The binder covered a largely loop-built surface on a pyridoxamine 5'-phosphate oxidase family protein from Nocardioides. This surface offered a tyrosine, two arginines, a nonpolar stretch of valine and proline, and backbone groups open to hydrogen bonding. All structures and changes in binding described here came from prediction, not measurement.

Target sequence: MNADERWFQGHLRELDEAECWELLRSCEVGRVAYVDARGPMVVPVTFVAEDASLLFRVSAYSELARHLPGAEAALEVDDIDYFTRSGWSVVLRGPIEVVPSDELPPVDARPTPWPEGQRSLYLRLTAALVTGRRLLEA

Starting binder, a helical miniprotein of 77 residues: SNEELYELLEEAMERFEEAEDDEEWRELLIEFMEEAEEENPDFDYDEYIEALENDPDADLDYVYGLIMVKFRKVLRQ

The predicted pose of the binder on its target:
């Protein structure tokens, strides 16, 4: 086996789009990235995966509610095992839109509330770009 | 200026958080939109103001989100 074959057995494999969506459907927490006046920011959010989009929520009077509606943003989801350092990461990029109340799924199919009791703003990130990687460990 | 608009929004957010019910929130949203139009004529909230004034079943959460979309668009100009 030569050096080129060793790096192909290596540490990263690109996921196709169907694999990315399959992984996203098994998760409920991700990280949204955006830019504000102080630079890039990353904040955790809860979400549910839809056919080509993620439905997520923010507290209505939060910094996220001030910056995300109508913005272009990125959202990252991963599941990486601490000991083996293997797993996967998926990044979505696209526009964020506000969701009308009559287009929300039933309450039990919505993202988990955080924090409890606050008024929520529901946002949808439509995935214009989906990329994913699987980290392989020997 | 954009700094004055940011201060307007910050003050409005504090009032929104203290609203006791949806009727008070509706009134505060209308006030915010009117104040924003006074500060910068590029804001065009007239259709949202009309919706909140004339439709008791208006989707307040959705309109709030749309207010924020337009606010950001004006600031980016």

Binder helices 1 and 2 faced target Y61, R66 and R119, while helix 4 and the preceding loop reached target A60, P69 and V98 to S101. A script chose the substitutions, and each candidate was made from and compared with the current lead, the best design up to that point. Substitutions always refer to the binder.

## Candidate 1: R72N

The binder bearing R72N was predicted to engage the target more tightly than the starting design. On helix 4, the arginine had rested against target H67 and A71. The asparagine instead hydrogen-bonded to the backbone of target R66 and P69, suggesting that a short amide suited this exposed main chain. R72N was carried forward.

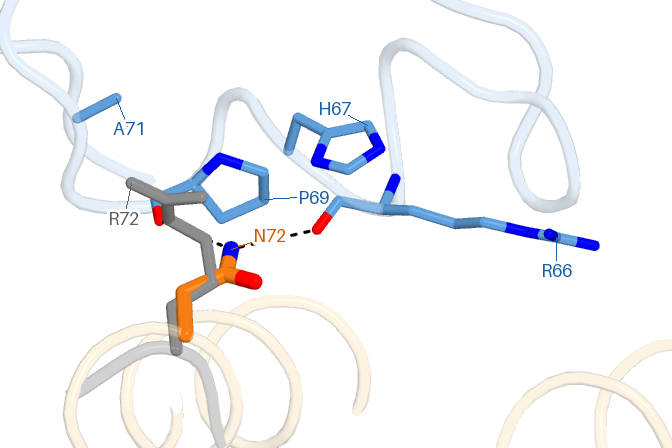
R72N, with the old side chain in gray, the new one in orange, and target R66, H67, P69 and A71 in blue. Throughout, dashed lines are the polar contacts of just the one model drawn; some don't hold up in repeat predictions, and the text doesn't count them.

## Candidate 2: G65W

Once G65W was introduced, the binder was expected to bind far more loosely. The helix 4 glycine had only grazed target P69, V98 and L121, and the variant could not be placed reliably on the target. The helix probably lay too close to this surface to admit an indole ring.

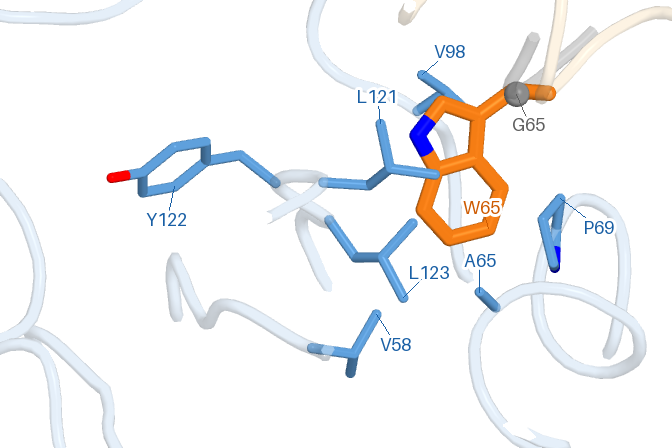
G65W among target residues including P69, V98 and L121.

## Candidate 3: N72W

With N72W, predicted binding went down sharply. Tryptophan kept the hydrogen bond to the target R66 backbone and leaned on target R66 and H67, but gave up the bond to target P69. Binder W25 also lost its hydrogen bond to target Y61, and binder Y64 its contact with that residue, so the bulky ring may have displaced the binder.

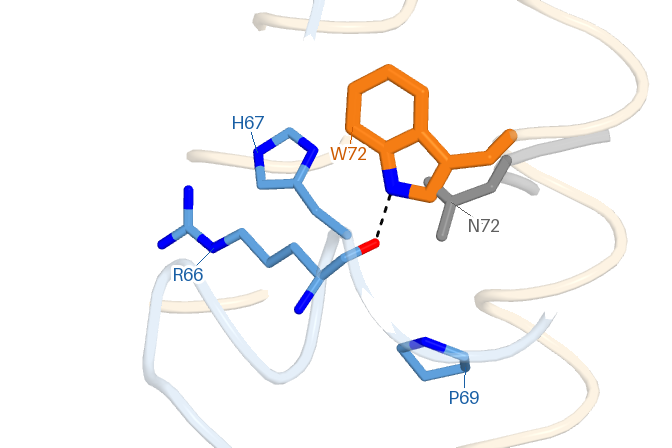
N72W beside target R66, H67 and P69.

## Candidate 4: Y62M

The bottom line on Y62M was much poorer predicted binding. The helix 4 tyrosine had covered target V98, V99 and P100, whereas methionine missed V99. Binder Y64 also drew away from target Y61 and L121, and binder W25 lost its hydrogen bond. A flat ring appeared to seat the helix on this nonpolar stretch better than a flexible chain.

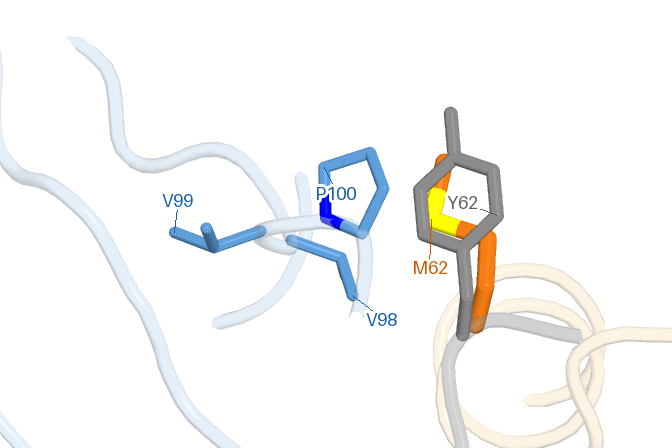
Y62M with target V98, V99 and P100.

## Candidate 5: D59H

D59H was expected to weaken the complex greatly. From the loop before helix 4, the aspartate had hydrogen-bonded to the backbone and side chain of target S101, which histidine merely touched. Binder W25 also parted from target Y61, and binder D61 lost its salt bridge to target R119. The compact carboxylate probably anchored the wider interface.

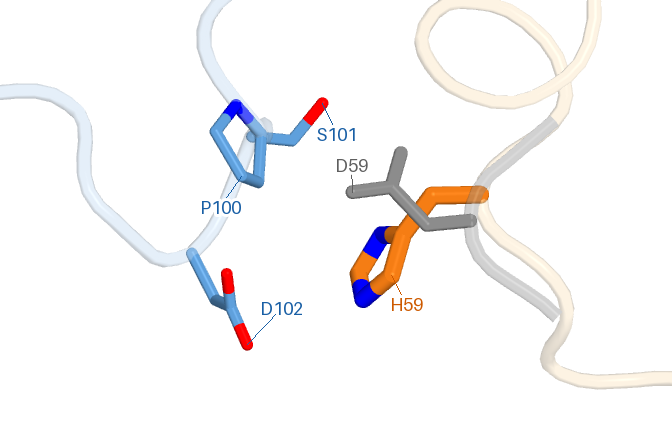
D59H near target P100, S101 and D102.

## Candidate 6: L9E/Y62K/V69L

Modelling estimated that L9E/Y62K/V69L severely diminished binding. In the current lead, binder L9 lay against target R66, binder Y62 against target V98 to P100, and binder V69 against target P69 and G70. No dependable arrangement of the new complex emerged, and the loss could not be assigned to any one substitution.

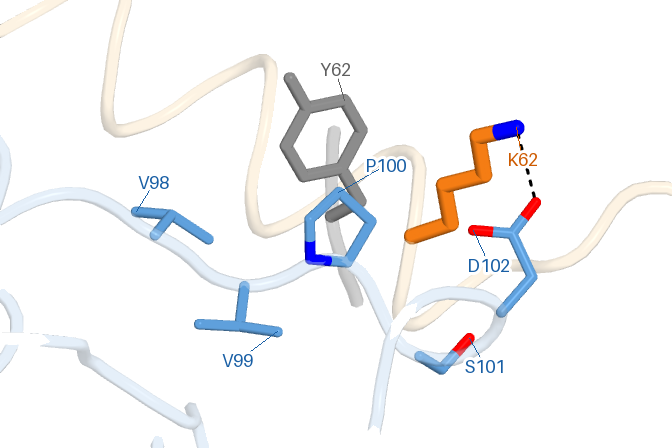
Y62K alongside target V98 to D102.

## Candidate 7: L9E

The binder bearing L9E alone was predicted to engage the target less tightly than the current lead. On helix 1, glutamate retained the leucine's contact with target R66 and added a salt bridge. However, target Y61 lost its contacts with binder M13 and Y64 and its hydrogen bond to binder W25, which apparently outweighed the new charge pair.

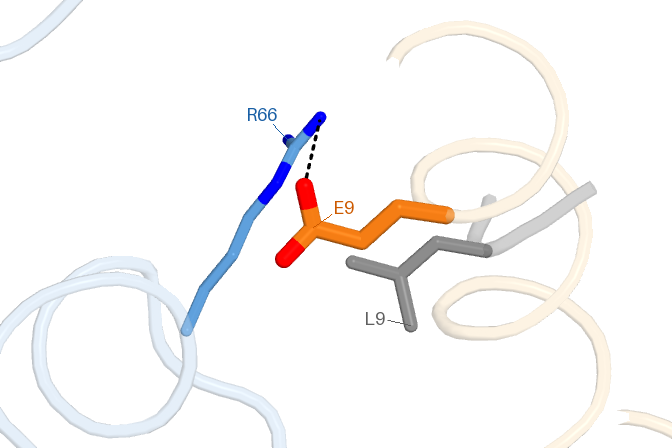
L9E next to target R66.

## Candidate 8: W25D

With W25D in place, the modelled binder held the target far more loosely. The helix 2 tryptophan had lain against target Y61 and R119 and hydrogen-bonded to the tyrosine, whereas aspartate offered only a salt bridge to the arginine. Binder M68 replaced M13 against target R66, and binder Y64 left target L121. Charge pairing seemed a poor substitute for the broad indole surface.

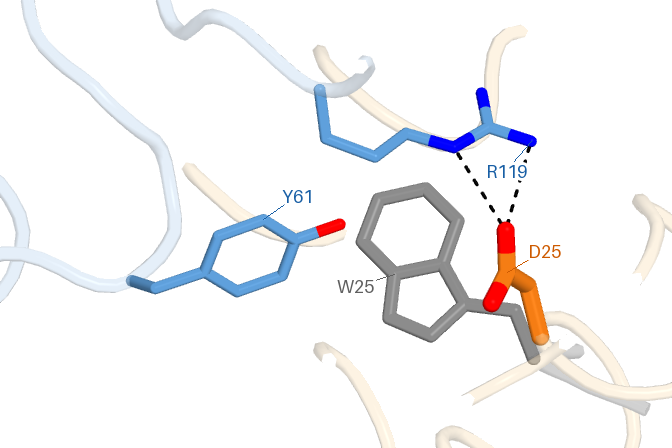
W25D with target Y61 and R119.

## Candidate 9: N72I

For N72I, computed binding went down. Isoleucine touched target R66, but its nonpolar side chain could not reproduce the asparagine's hydrogen bonds to the target backbone. The penalty was milder than with tryptophan, suggesting that both polarity and size mattered here.

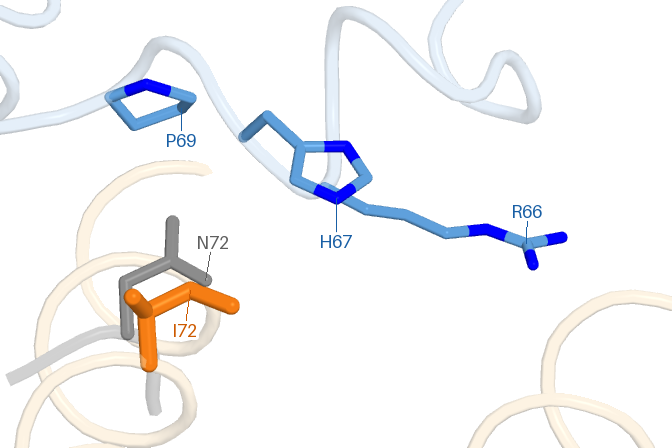
N72I near target R66, H67 and P69.

## Candidate 10: D22R

The net result of D22R was poorer predicted binding. The helix 2 aspartate had formed a salt bridge with target R119, and arginine put a like charge in its place. Binder D61 lost its own bridge to that residue, although the backbone of binder F16 gained a hydrogen bond to it. Repulsion was a likely cause.

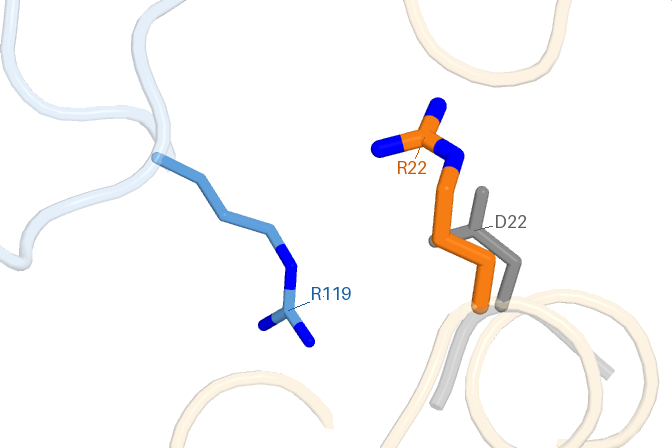
D22R beside target R119.

## Candidate 11: M68L

M68L was expected to strengthen the complex. On helix 4, leucine preserved the methionine's contact with target P69 and also reached target A65, although binder Y64 no longer met target L121. The branched, less flexible side chain may have fitted this small nonpolar patch more snugly. M68L joined R72N in the current lead.

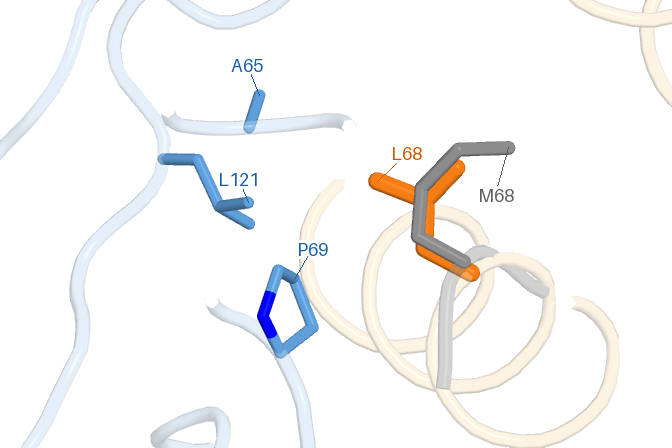
M68L with target A65, P69 and L121.

## Candidate 12: E10D

The calculation estimated that E10D left binding essentially unchanged. The helix 1 glutamate had paired with target R66 in the starting design but had no persistent partner in the current lead. Aspartate restored the salt bridge, perhaps to little effect because water competes for surface charges. The substitution was not retained at this step.

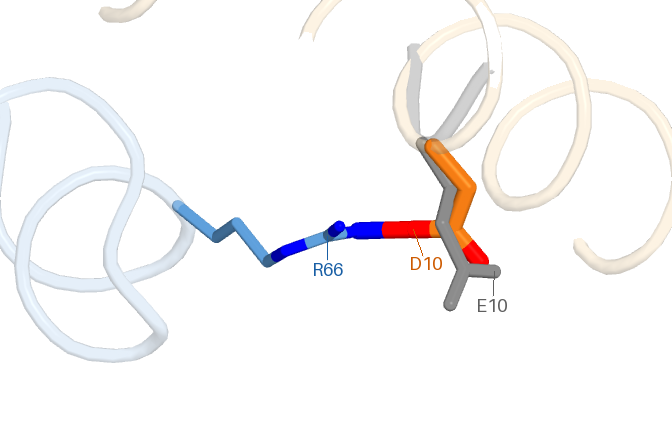
E10D near target R66.

## Candidate 13: W25N

The binder bearing W25N was predicted to engage the target less tightly than the current lead. Asparagine scarcely reached target Y61 and R119, which the tryptophan had spanned. Binder M13 also lost its packing against target R66, as did binder D59 against target S101. Like aspartate, the amide was probably too small for the space.

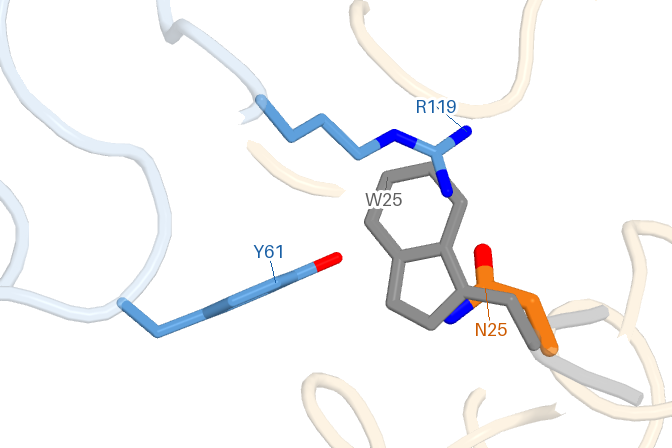
W25N alongside target Y61 and R119.

## Candidate 14: E10D/F16L/E34Q

Once E10D/F16L/E34Q was introduced, the binder was expected to bind more tightly. Binder D10 paired with target R66, while binder L16, also on helix 1, kept the phenylalanine's contact with target Y61 and added a hydrogen bond through its own backbone. Binder position 34, on helix 2, made no lasting contact in either form. Binder Y64 lost touch with target Y61, and binder L68 with target A65.

Because E10D alone had been neutral, F16L was a plausible contributor, but it was not tested separately. All three substitutions were carried forward.

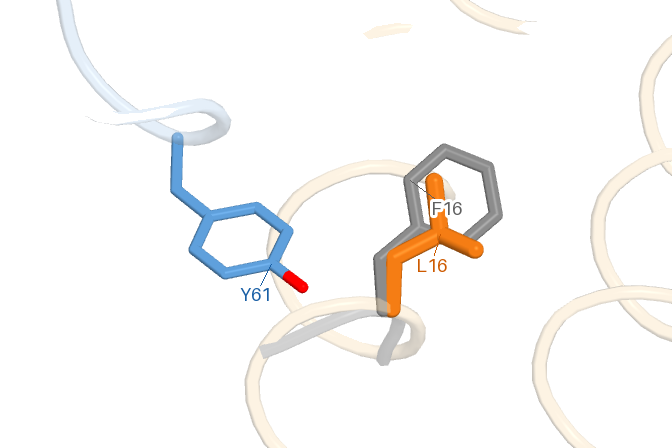
F16L next to target Y61.

## Candidate 15: D10A/D22N/L66I

With D10A/D22N/L66I, predicted binding stayed about where it was. Binder A10 gave up the salt bridge to target R66, and binder N22 exchanged the bridge to target R119 for a hydrogen bond. Binder I66, like the leucine, only brushed target V98, and binder L68 regained target A65. Neither charge appeared essential, although offsetting effects were possible. The current lead was kept.

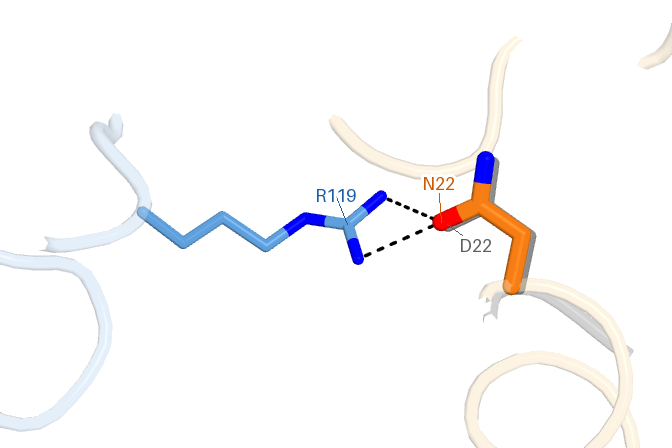
D22N with target R119.

## Candidate 16: M13F

The bottom line on M13F was that computed binding was largely unaffected. On helix 1, the methionine had touched target Y61, and phenylalanine reached target R66 as well. Binder Y64 and L68 recovered contacts with target Y61 and A65, respectively. These gains did not explain the neutral result, and M13F was not retained.

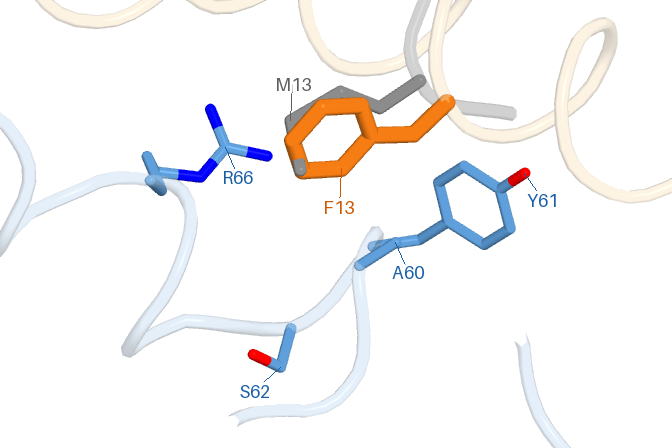
M13F among target A60, Y61, S62 and R66.

## Candidate 17: W25Q

W25Q was expected to weaken the complex. Glutamine hydrogen-bonded to target R119 but abandoned target Y61, which also lost its bond to the binder L16 backbone. Renewed contacts from binder Y64 to target Y61 and binder L68 to target A65 apparently fell short of replacing the indole.

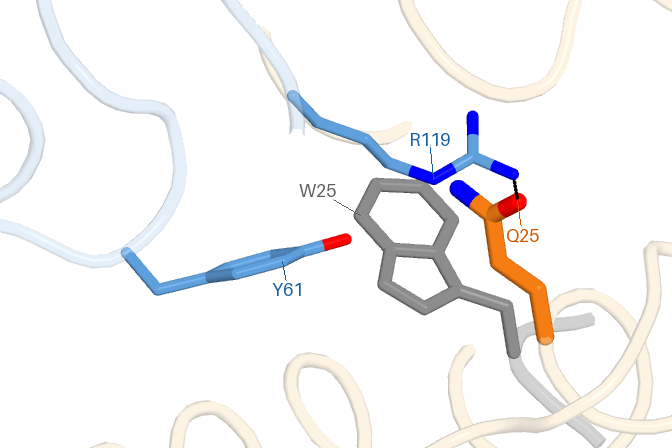
W25Q near target Y61 and R119.

## Candidate 18: L16Q/D61G/L68R

Modelling estimated that L16Q/D61G/L68R greatly diminished binding. Binder R68 added hydrogen bonds to the backbone of target A65 and R66, and the backbones of binder Q16 and A19 gained bonds to target R119. That arginine, however, lost its salt bridges to binder positions 61 and 22. Binder W25 lost its hydrogen bond, and binder D59 its packing against target S101. Glycine may also have loosened helix 4, but the individual effects could not be separated.

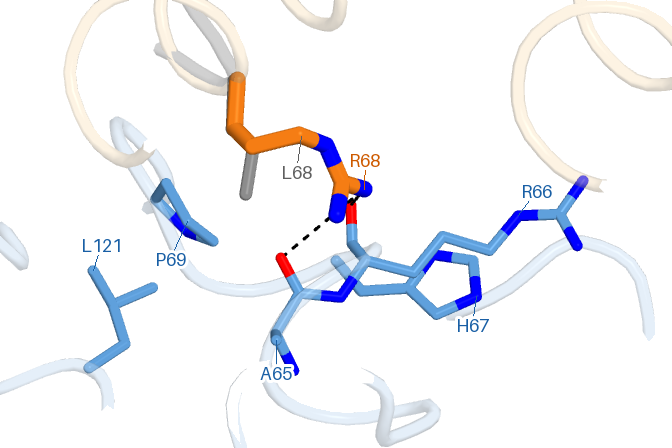
L68R with target A65, R66, H67, P69 and L121.

## Candidate 19: D10W/E17L/D22W

The binder bearing D10W/E17L/D22W was predicted to engage the target far less tightly than the current lead. In place of salt bridges, binder W10 rested on target R66, joined by binder Y6, and binder W22 hardly met target R119. On helix 1, L17 touched target Y61 as the glutamate had. Binder L16 lost its backbone hydrogen bond, and binder D59 its packing against target S101. The added bulk may have shifted the binder, although no single substitution could be blamed.

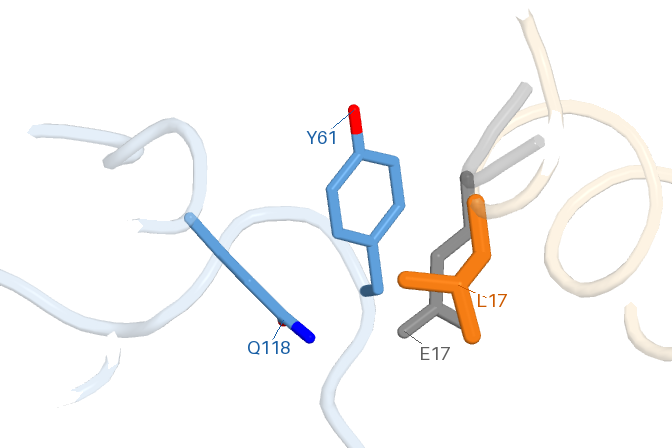
E17L beside target Y61 and Q118.

## Final design and target preferences

The best design was candidate 14, which carried E10D/F16L/E34Q/M68L/N72.replace

Final sequence: SNEELYELLDEAMERLEEAEDDEEWRELLIEFMQEAEEENPDFDYDEYIEALENDPDADLDYVYGLILVKFNKVLRQ

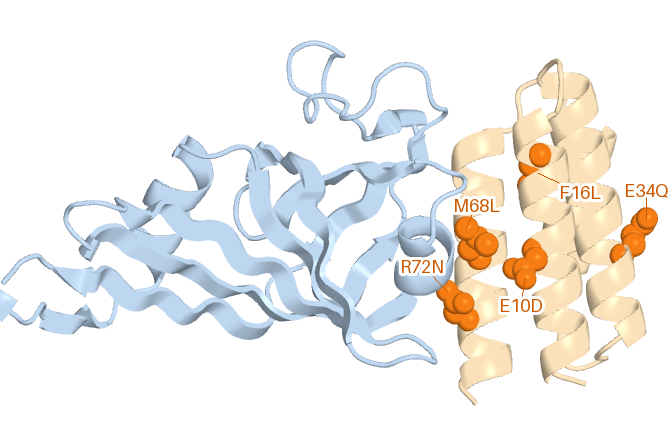
The whole final complex, with the target in pale blue, the binder in pale orange, and side chains that differ from the start as orange spheres.

That is, the final design combined R72N and M68L with E10D/F16L/E34Q. It was predicted to bind far better than the starting design, and its interface was modelled with confidence.

The predictions favored aromatic residues at binder positions 25 and 62: tryptophan across target Y61 and R119, and tyrosine over target V98 to P100. They favored short hydrogen-bonding side chains at binder positions 59 and 72, with aspartate meeting target S101 and asparagine meeting the backbone of target R66 and P69. Near target P69, they preferred leucine at binder position 68 and glycine over tryptophan at 65. Binder L16 against target Y61 and binder D61 opposite target R119 were supported only by combined substitutions, while binder positions 10 and 13 tolerated some change.

The predictions disfavored bulk at binder positions 65 and 72, smaller polar residues at 25, and positive charge at 22. They gave little reason to add a salt bridge for its own sake, especially at the expense of the contacts surrounding target Y61.